# Reading an antibody interface on an arginine-rich helix-turn-helix domain

The target is an HTH-like domain-containing protein from Streptomyces, and the binder is an antibody Fv. Helix-turn-helix folds are best known from DNA-binding proteins. All the structures and outcomes described here are computed, and none has been measured.

Target sequence: MTAVYAFIEAEKTTPTVALLCRLLKVARSSFYAWRSGAKARAERKAADDALAHEITVLHIASRHTYGVPRIHAELRRLGHRVNRKRVERVMRERGIAGVTRRRRRV

Starting design: VH: EVQLVESGGDLVKPGGSLKLSCAASGFTFSSYFMSWVRQTPDKRLEWVATIAHNGKYSYYPDSVKGRFTISRDNAKNTLYLQMSSLKSEDSAMYYCAREAKSDSIAFEYWGQGTLVTVSA VL: DIVMTQSPSSLTVTAGEKVTMSCTSSQSLYDKYENRYDLTWYQQKPGQPPKVLIYWASTRASGVPDRFTGSGSGTDFTLTISSVQAEDLAVYYCQNSDDESLTFGGGTKLELK

The predicted pose of the binder on its target:
Amino acid sequence: MTAVYAFIEAEKTTPTVALLCRLLKVARSSFYAWRSGAKARAERKAADDALAHEITVLHIASRHTYGVPRIHAELRRLGHRVNRKRVERVMRERGIAGVTRRRRRV
Amino acid sequence: EVQLVESGGDLVKPGGSLKLSCAASGFTFSSYFMSWVRQTPDKRLEWVATIAHNGKYSYYPDSVKGRFTISRDNAKNTLYLQMSSLKSEDSAMYYCAREAKSDSIAFEYWGQGTLVTVSA
Amino acid sequence: DIVMTQSPSSLTVTAGEKVTMSCTSSQSLYDKYENRYDLTWYQQKPGQPPKVLIYWASTRASGVPDRFTGSGSGTDFTLTISSVQAEDLAVYYCQNSDDESLTFGGGTKLELK
Repeated sequence: MTAVYAFIEAEKTTPTVALLCRLLKVARSSFYAWRSGAKARAERKAADDALAHEITVLHIASRHTYGVPRIHAELRRLGHRVNRKRVERVMRERGIAGVTRRRRRV
Repeated sequence: EVQLVESGGDLVKPGGSLKLSCAASGFTFSSYFMSWVRQTPDKRLEWVATIAHNGKYSYYPDSVKGRFTISRDNAKNTLYLQMSSLKSEDSAMYYCAREAKSDSIAFEYWGQGTLVTVSA
Repeated sequence: DIVMTQSPSSLTVTAGEKVTMSCTSSQSLYDKYENRYDLTWYQQKPGQPPKVLIYWASTRASGVPDRFTGSGSGTDFTLTISSVQAEDLAVYYCQNSDDESLTFGGGTKLELK
């Protein structure tokens, strides 16, 4: 459903929202509910991008050795409040790994 | 002994402002994240604000974001909460709390609280 | 945000009885790096602030009697008092200690008799 809603948003300037919803067999109310959540999703993505930047800086400073526990500890030391699950997700999405990948190269 | 003493709670009208203080002693204040947690009349607990040990970062739930400002003065071992645009749902006992240093976010020490009442 | 749900809302028991209360989270609280659950239990006696009772779902805080036991995994957690005493009259809260938005359960009130 998310891909259908994203298509409707992208194409709405040519055909009307009503027409697109009818063709794609979705309720107009469901599209508008999805659209109203877009701001919250964008804000969350921006926060994750800022976190990814901080993690990347710490990872480079560690000469690519820090994994999730050490990155998390350093973020807390700098005053960031983040949990390990979020740090792990962001590191995985960006392909950042610590000692395990390092030990394989050595 | 860890002590946290809140003050500044009062009766205020809707739309009003109030500044709470928390005097800390018995620990190295500048080493800990500090928080405000409130208990509403129905006994629900709600986290209200957190400030990092160094004062650089502050965190709020959406319910108070833009209306409340947490701050600290590490030289005076004091935590503050500036509240503005107060609403009746902000009526609560406001506790100063010290967060654990561990990786888990728990409120290890609490003060006795200061009462805020917002009514017309 | 992680929703914390406690049940029952109140319990009335006789001194010496075993008491069990539950806390459910809308998402897993498991921390795989520490192999533990980020769930904190608090006790609040009448007229007092809350006090940490149990860390990490199952570790008693300093000075907490061993009649208090925390257990559970994933999303389902239990606080057990093996033999309730008069000083255990309180409201018990669970807290998500893993989420940046920090959320508490609604509480379980323990009454005697």

Binder residues carry the prefix H: (heavy chain) or L: (light chain), and residues without a prefix belong to the target. Numbering runs sequentially along each chain, so it won't match the usual antibody schemes.

In the starting model, the Fv sat over the loop from Gly79 to Asn83 and the helical residues on either side of it. This surface is crowded with positive charge: Arg76, Arg77, Arg81, Arg84, Lys85 and Arg86. The heavy chain covered the Arg76 to Arg81 stretch. H:Phe33 packed against Arg76 and Gly79, H:Ala52 sat on Gly79, and the side chains of H:His53 and H:Asn54 hydrogen-bonded to the backbone of Arg77 and Leu78. H:Glu99 paired with Arg81, and H:Asp103 with Arg84. The light chain reached the other side, where L:Asp31 and L:Glu34 met Arg84, L:Lys32 met Glu88, and L:Asp98 and L:Glu100 met Lys85 and Arg86.

Each variant below was compared with the working design, meaning the best one so far. A variant that came out ahead replaced it.

## 1. H:Ile105Tyr

This mutation in CDR-H3 came out ahead in the prediction, and the variant became the working design. H:Ile105 had packed on Arg81. H:Tyr105 instead packed on Arg76 and hydrogen-bonded to His72. A likely reason is that tyrosine pairs an aromatic ring with a polar group, which suits a surface of arginine and histidine better than a purely greasy side chain. The gain was not free: H:Thr50 lost its hydrogen bond to Arg81, and L:Tyr33 lost one to Glu88.

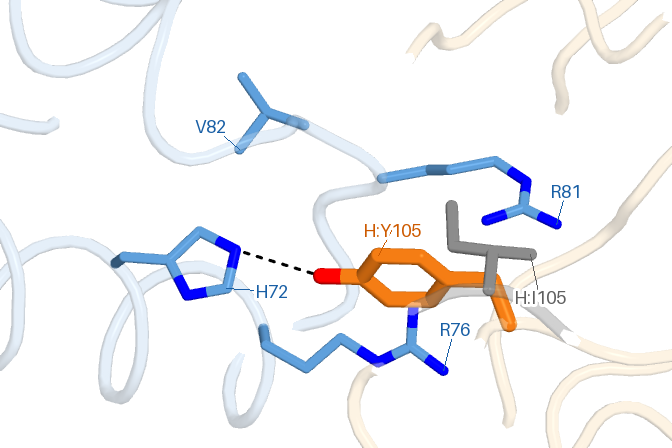
H:Ile105Tyr in close-up, with the old side chain in gray, the new one in orange and target residues His72, Arg76, Arg81 and Val82 in blue. Only one of the repeated predictions is pictured each time, with dashes for its possible hydrogen bonds; the discussion ignores those that don't recur across predictions.

## 2. H:Tyr57Trp

Position 57 is in CDR-H2, and this variant came out behind in the prediction, so the working design was kept. Both the tyrosine and the tryptophan packed on Gly79 and His80, so the local contacts don't explain the drop. Tryptophan is bulkier, and the light chain did shift: L:Asp98 lost its contacts with Asn83 and Lys85, while L:Asp99 picked up new ones with Arg81 and Val82. Whether that rearrangement was the cause is unclear.

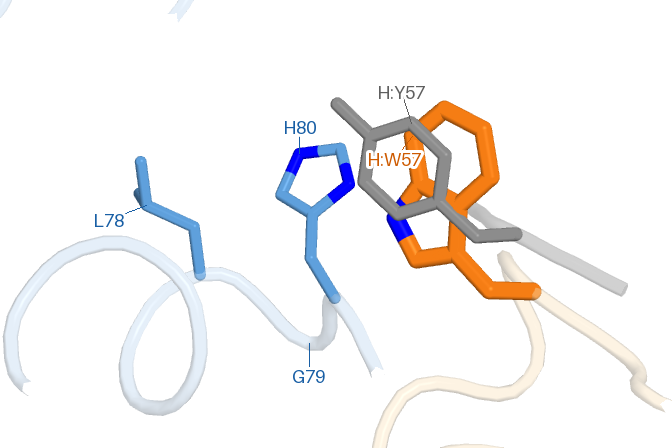
H:Tyr57Trp in close-up, with target residues Leu78, Gly79 and His80 drawn.

## 3. L:Leu102Tyr

Swapping this CDR-L3 leucine for tyrosine left the variant level with the working design, which stayed in place. The leucine had packed on Arg81, and the tyrosine did the same while adding a hydrogen bond to it. Elsewhere, H:Glu99 lost its salt bridge with that same arginine. One plausible reading is that the new polar contact and the lost charge pair roughly cancelled out.

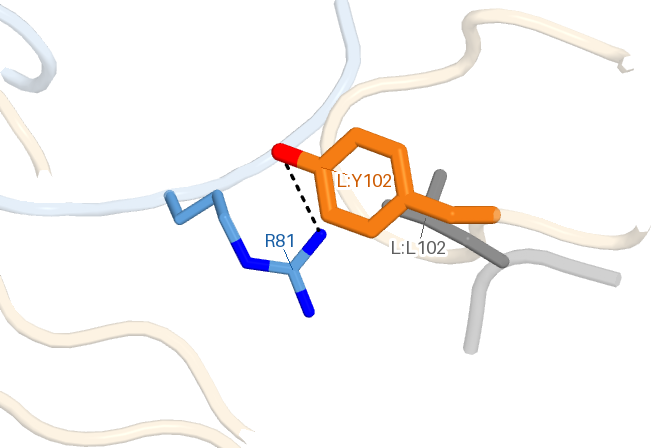
L:Leu102Tyr in close-up, with target residue Arg81 drawn.

## 4. H:Thr50Arg

Here the variant fell far behind in the prediction, and the working design did not change. H:Thr50, in CDR-H2, had packed on Arg81. With arginine in its place, the model gave no binding pose it could be confident in, so there are no new contacts to compare. The likely problem is simple: a long, positively charged side chain was placed where a small neutral one had sat against a target arginine, so both charge and size worked against it.

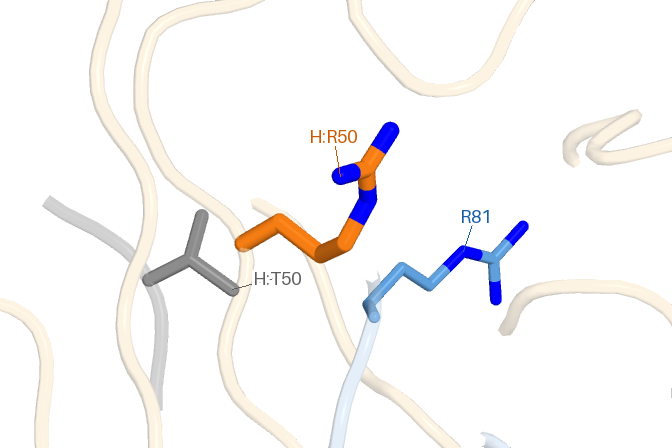
H:Thr50Arg in close-up, with target residue Arg81 drawn.

## 5. L:Tyr33Ile

This CDR-L1 mutation made no real difference to the predicted ranking, and the working design stayed as it was. The tyrosine had packed on Val68, Pro69, Arg84 and Glu88. The smaller isoleucine kept all of those except Pro69. Isoleucine is still hydrophobic, which probably explains why most of the packing survived. Some hydrogen bonds made by the backbones of H:Ala100 and L:Asp98 disappeared, without a visible penalty.

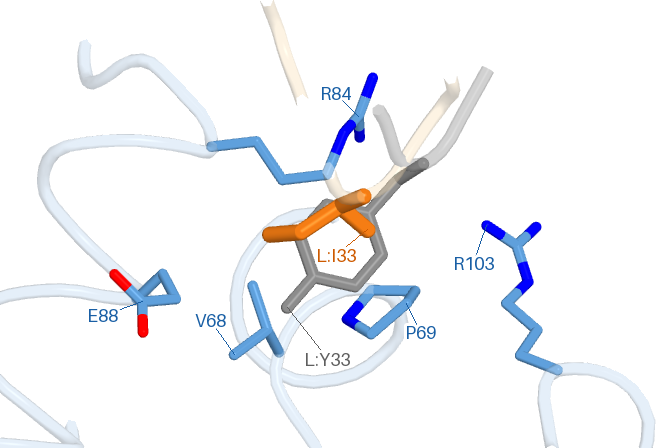
L:Tyr33Ile in close-up, with target residues Val68, Pro69, Arg84, Glu88 and Arg103 drawn.

## 6. H:Ser102Asp

Adding an acid to CDR-H3 at this position gave a variant about even with the working design, so nothing was carried forward. H:Ser102 had only grazed Arg76. H:Asp102 gained a hydrogen bond to Arg76, but through its backbone, not its new side chain. No salt bridge appeared. The negative charge was near a positive one but seems not to have been put to use, which may be why the ranking held still.

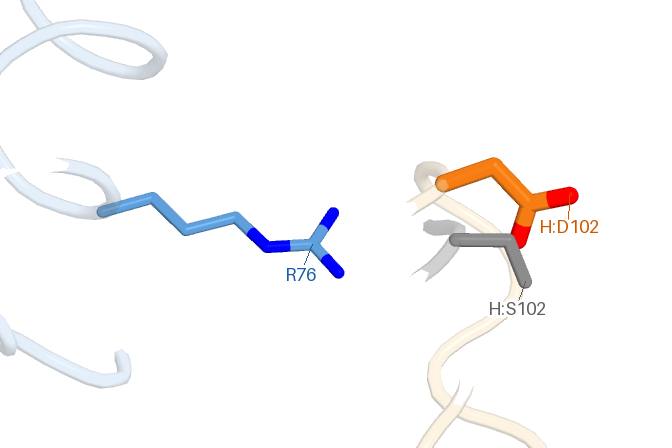
H:Ser102Asp in close-up, with target residue Arg76 drawn.

## 7. L:Leu29Lys

The prediction put this CDR-L1 variant level with the working design, which was retained. L:Leu29 had been only marginally in contact with Lys85, and the lysine that replaced it had no steady contact with the target at all. Two lysines would be expected to repel each other, so the lack of contact is no surprise. Several CDR-L3 contacts also changed partners, but with little at stake at position 29 itself, a flat result is reasonable.

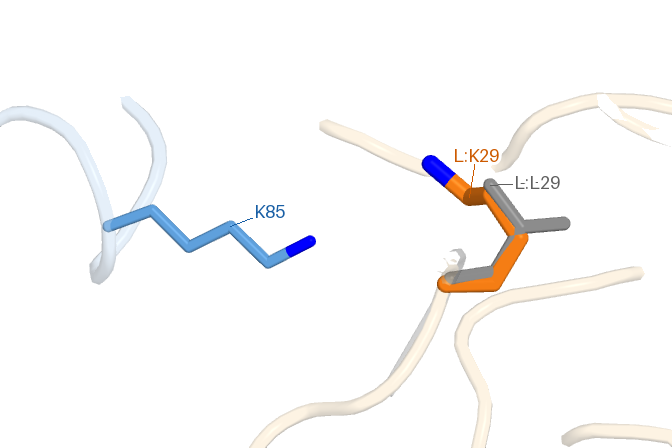
L:Leu29Lys in close-up, with target residue Lys85 drawn.

## 8. L:Asp99Pro

This mutation, in CDR-L3, came out ahead in the prediction, and the variant became the new working design. L:Asp99 had barely reached Asn83. L:Pro99 packed on both Arg81 and Asn83, and its backbone hydrogen-bonded to Arg81. Proline's compact nonpolar side chain probably suits close packing here better than a charged one. Nearby, H:Asp103 gained a salt bridge with Arg76 and L:Tyr33 regained its hydrogen bond to Glu88, while L:Glu34 lost its salt bridge with Arg84.

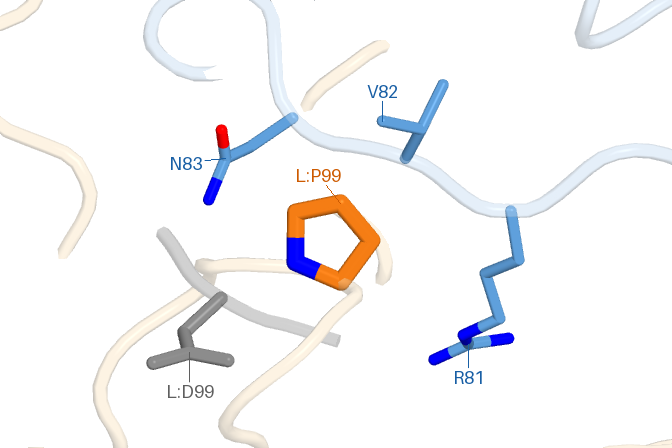
L:Asp99Pro in close-up, the old binder laid onto the new pose, with target residues Arg81, Val82 and Asn83 drawn.

## 9. H:Phe33Gly

Removing this CDR-H1 side chain left the variant far behind in the prediction, and the working design stood. H:Phe33 had packed on Arg76 and Gly79. H:Gly33 could offer only a backbone-to-backbone hydrogen bond with Arg77, and the whole pose shifted. The side-chain hydrogen bonds from H:His53 and H:Asn54 to the target backbone went with it. The loss of a large aromatic surface is the probable trigger.

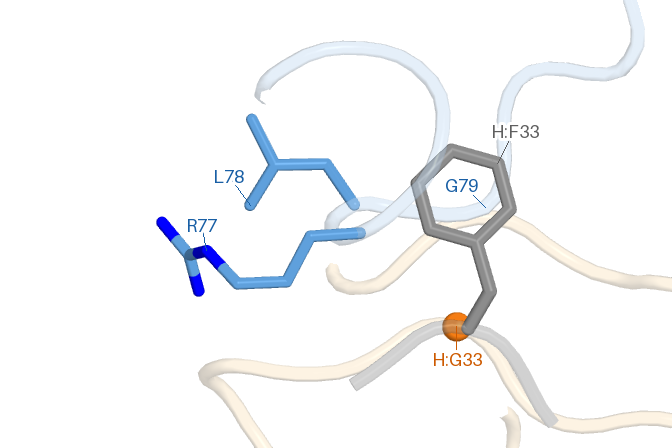
H:Phe33Gly in close-up, the old binder laid onto the new pose, with target residues Arg77, Leu78 and Gly79 drawn.

## 10. L:Glu100Asp

Shortening this CDR-L3 acid by one carbon put the variant behind in the prediction, so the working design was kept. L:Glu100 had packed on Val82, formed a salt bridge with Arg86, and hydrogen-bonded through its side chain to the backbone of Asn83. L:Asp100 held on to only that last contact. The charge was the same, so the shorter reach is the likeliest explanation.

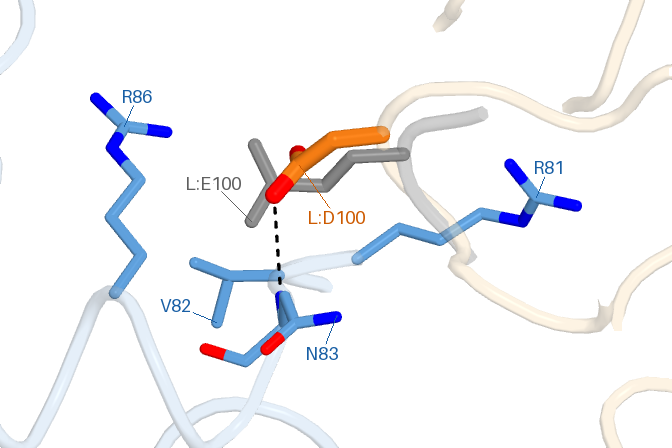
L:Glu100Asp in close-up, with target residues Arg81, Val82, Asn83 and Arg86 drawn.

## 11. L:Lys32Gly

Although it deleted a charged side chain from CDR-L1, this variant ranked about the same as the working design, which did not change. L:Lys32 had formed a salt bridge with Glu88. L:Gly32 had no steady target contact, and L:Tyr33 lost its hydrogen bond to Glu88 as well. The flat result suggests that the contacts with Glu88 count for little in this prediction.

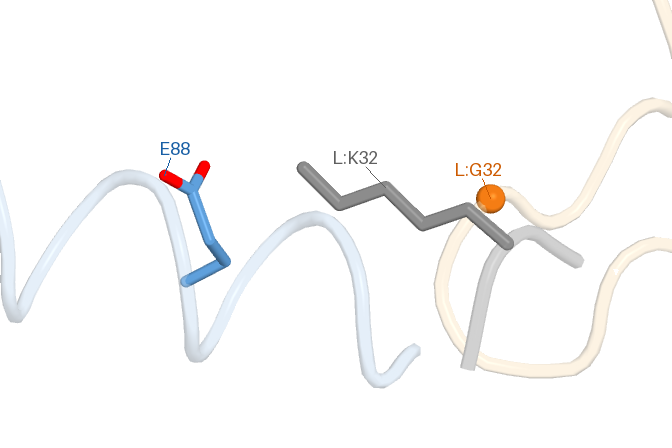
L:Lys32Gly in close-up, with target residue Glu88 drawn.

## 12. L:Ser28Glu

At this CDR-L1 position, glutamate in place of serine made no clear difference, and the working design remained. L:Ser28 had hydrogen-bonded to Lys85 through its backbone. L:Glu28 came only marginally close to the same lysine. Opposite charges should attract, but no salt bridge formed, so the swap may simply have traded one weak contact for another.

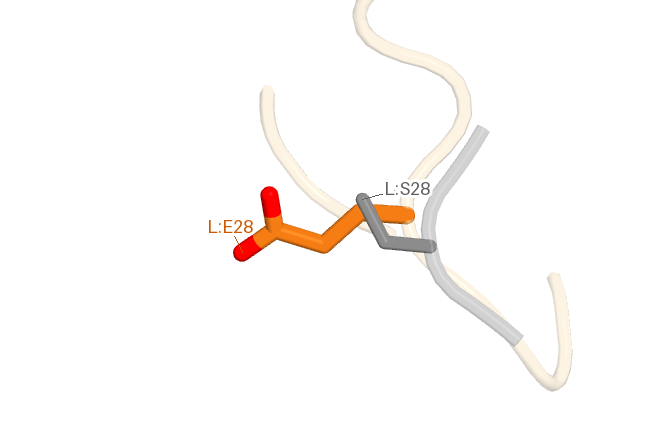
L:Ser28Glu in close-up, with no target residue near enough to be drawn.

## 13. L:Pro99Glu

Putting an acid back at this CDR-L3 position left the variant behind in the prediction, and the proline stayed. The local contacts alone would not have suggested that. L:Glu99 kept the backbone hydrogen bond to Arg81 and the packing on Arg81 and Asn83, and added Val82 and a hydrogen bond to His72. Across the interface, however, H:Ala100, H:Lys101 and H:Ser102 all lost their backbone hydrogen bonds to Arg76. The larger side chain may have disturbed that neighboring loop.

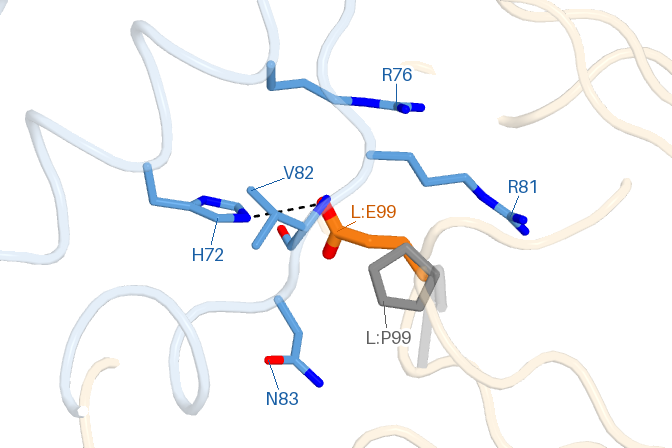
L:Pro99Glu in close-up, with target residues His72, Arg76, Arg81, Val82 and Asn83 drawn.

## 14. H:Tyr59Asp

This CDR-H2 variant came out behind in the prediction, leaving the working design in place. H:Tyr59 had packed on His80 and Arg81, and its side chain had hydrogen-bonded to the backbone of Gly79 and Arg81. H:Asp59 had no steady contact with the target. Despite the arginine nearby, a small acid apparently could not replace the surface of a large aromatic side chain.

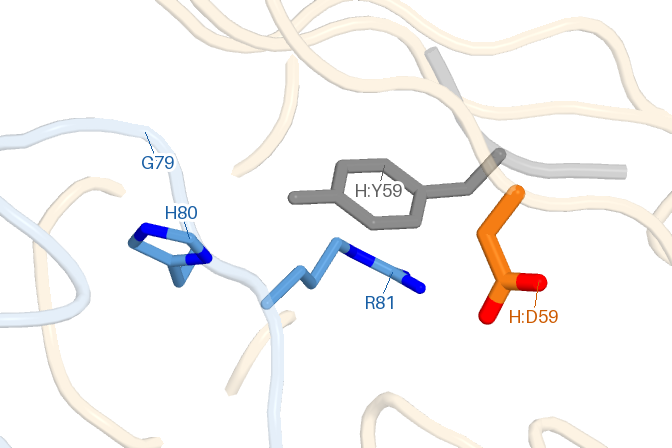
H:Tyr59Asp in close-up, with target residues Gly79, His80 and Arg81 drawn.

## 15. H:Ala52Val

Only two carbons were added in CDR-H2, yet the variant fell far behind in the prediction, and the working design held. Both the alanine and the valine packed on Gly79. Around them, H:Phe33 lost its packing on Gly79, and H:His53 and H:Asn54 lost their hydrogen bonds to the backbone of Arg77 and Leu78. The extra bulk probably left too little room for a close fit.

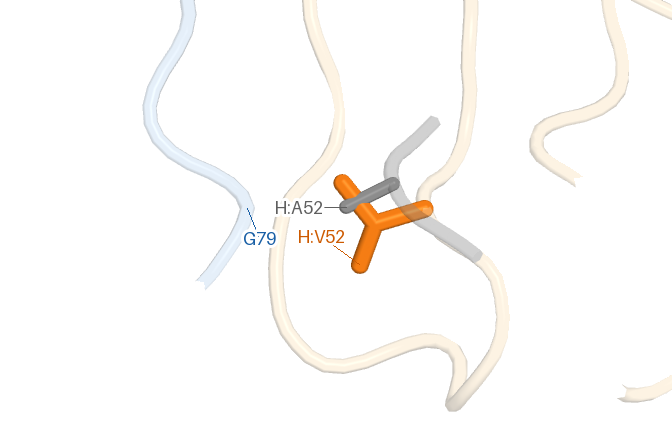
H:Ala52Val in close-up, with target residue Gly79 drawn.

## 16. L:Glu34Ile

Replacing this CDR-L1 acid with isoleucine came out ahead in the prediction, and the variant became the working design. The contacts explain little of it, since both side chains only skimmed Arg84. L:Glu100 gained packing on Asn83, and L:Arg36 no longer sat close to the like-charged Arg84. With no salt bridge left to lose at position 34, a hydrophobic side chain may simply have been the easier one to accommodate.

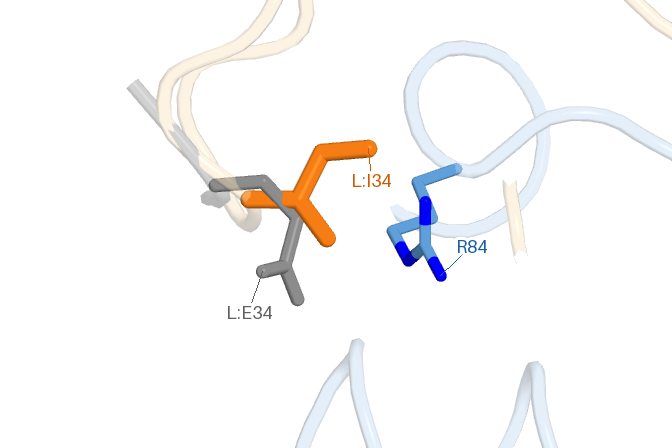
L:Glu34Ile in close-up, with target residue Arg84 drawn.

## 17. H:Ser102Asp, on the updated design

The same CDR-H3 mutation as in variant 6, now made alongside L:Pro99 and L:Ile34, again ranked level with the working design, which was left unchanged. Both serine and aspartate hydrogen-bonded to Arg76 through the backbone. The new acid formed no salt bridge of its own, and H:Asp103 lost the one it had with Arg76. Crowding two acids around one arginine may bring no net benefit.

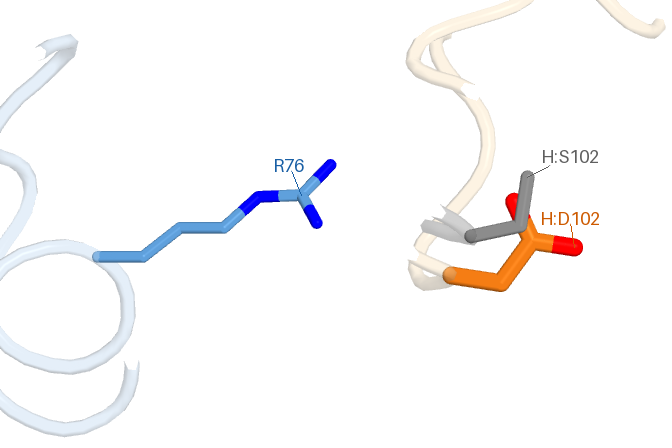
H:Ser102Asp in close-up, with target residue Arg76 drawn.

## The final design

The overall best was the variant from trial 16, which carries H:Ile105Tyr, L:Asp99Pro and L:Glu34Ile. It came out far ahead of the starting design in the prediction, and its modelled interface is held with moderate confidence.

Final design: VH: EVQLVESGGDLVKPGGSLKLSCAASGFTFSSYFMSWVRQTPDKRLEWVATIAHNGKYSYYPDSVKGRFTISRDNAKNTLYLQMSSLKSEDSAMYYCAREAKSDSYAFEYWGQGTLVTVSA VL: DIVMTQSPSSLTVTAGEKVTMSCTSSQSLYDKYINRYDLTWYQQKPGQPPKVLIYWASTRASGVPDRFTGSGSGTDFTLTISSVQAEDLAVYYCQNSDPESLTFGGGTKLELK

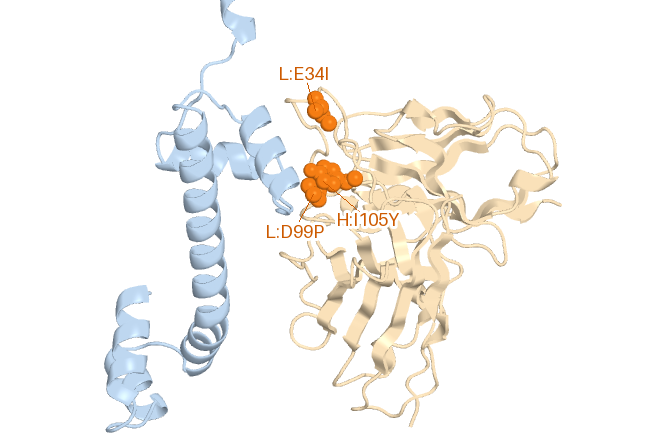
The whole final complex, with the target in pale blue, the binder in pale orange and the side chains that differ from the start shown as orange spheres.

## What this target wants from a binder

The predictions favor a heavy chain that fits closely over Arg76 to Arg81. Position H:33 wants a large aromatic side chain, and H:52 wants a very small one, since even valine cost a great deal. Tyrosine was favored at H:57 over tryptophan and at H:59 over aspartate. At H:105, tyrosine beat isoleucine. H:50 should stay small and uncharged: arginine there, facing Arg81, was among the worst choices tried.

On the light chain, the predictions favor proline at L:99, where both aspartate and glutamate ranked lower. They favor glutamate at L:100, where aspartate lost the contact with Arg86. Isoleucine was preferred at L:34, though the contacts give only a thin reason for it.

Changes at L:28, L:29, L:32, L:33, L:102 and H:102 hardly moved the ranking, so these positions look tolerant of the substitutions tried. H:His53, H:Asn54, H:Glu99, H:Asp103, L:Asp31 and L:Asp98 also make contacts in the final model, but none was mutated, so their importance remains untested.

The broader lesson concerns charge. A surface this rich in arginine seems to call for acids everywhere, yet new acids at H:59, H:102, L:28 and L:99 never helped. The predictions favor acids that actually reach a basic partner, as L:Glu100 does, and good shape and aromatic packing elsewhere. They also advise against adding positive charge beside Arg81 and bulk against Gly79.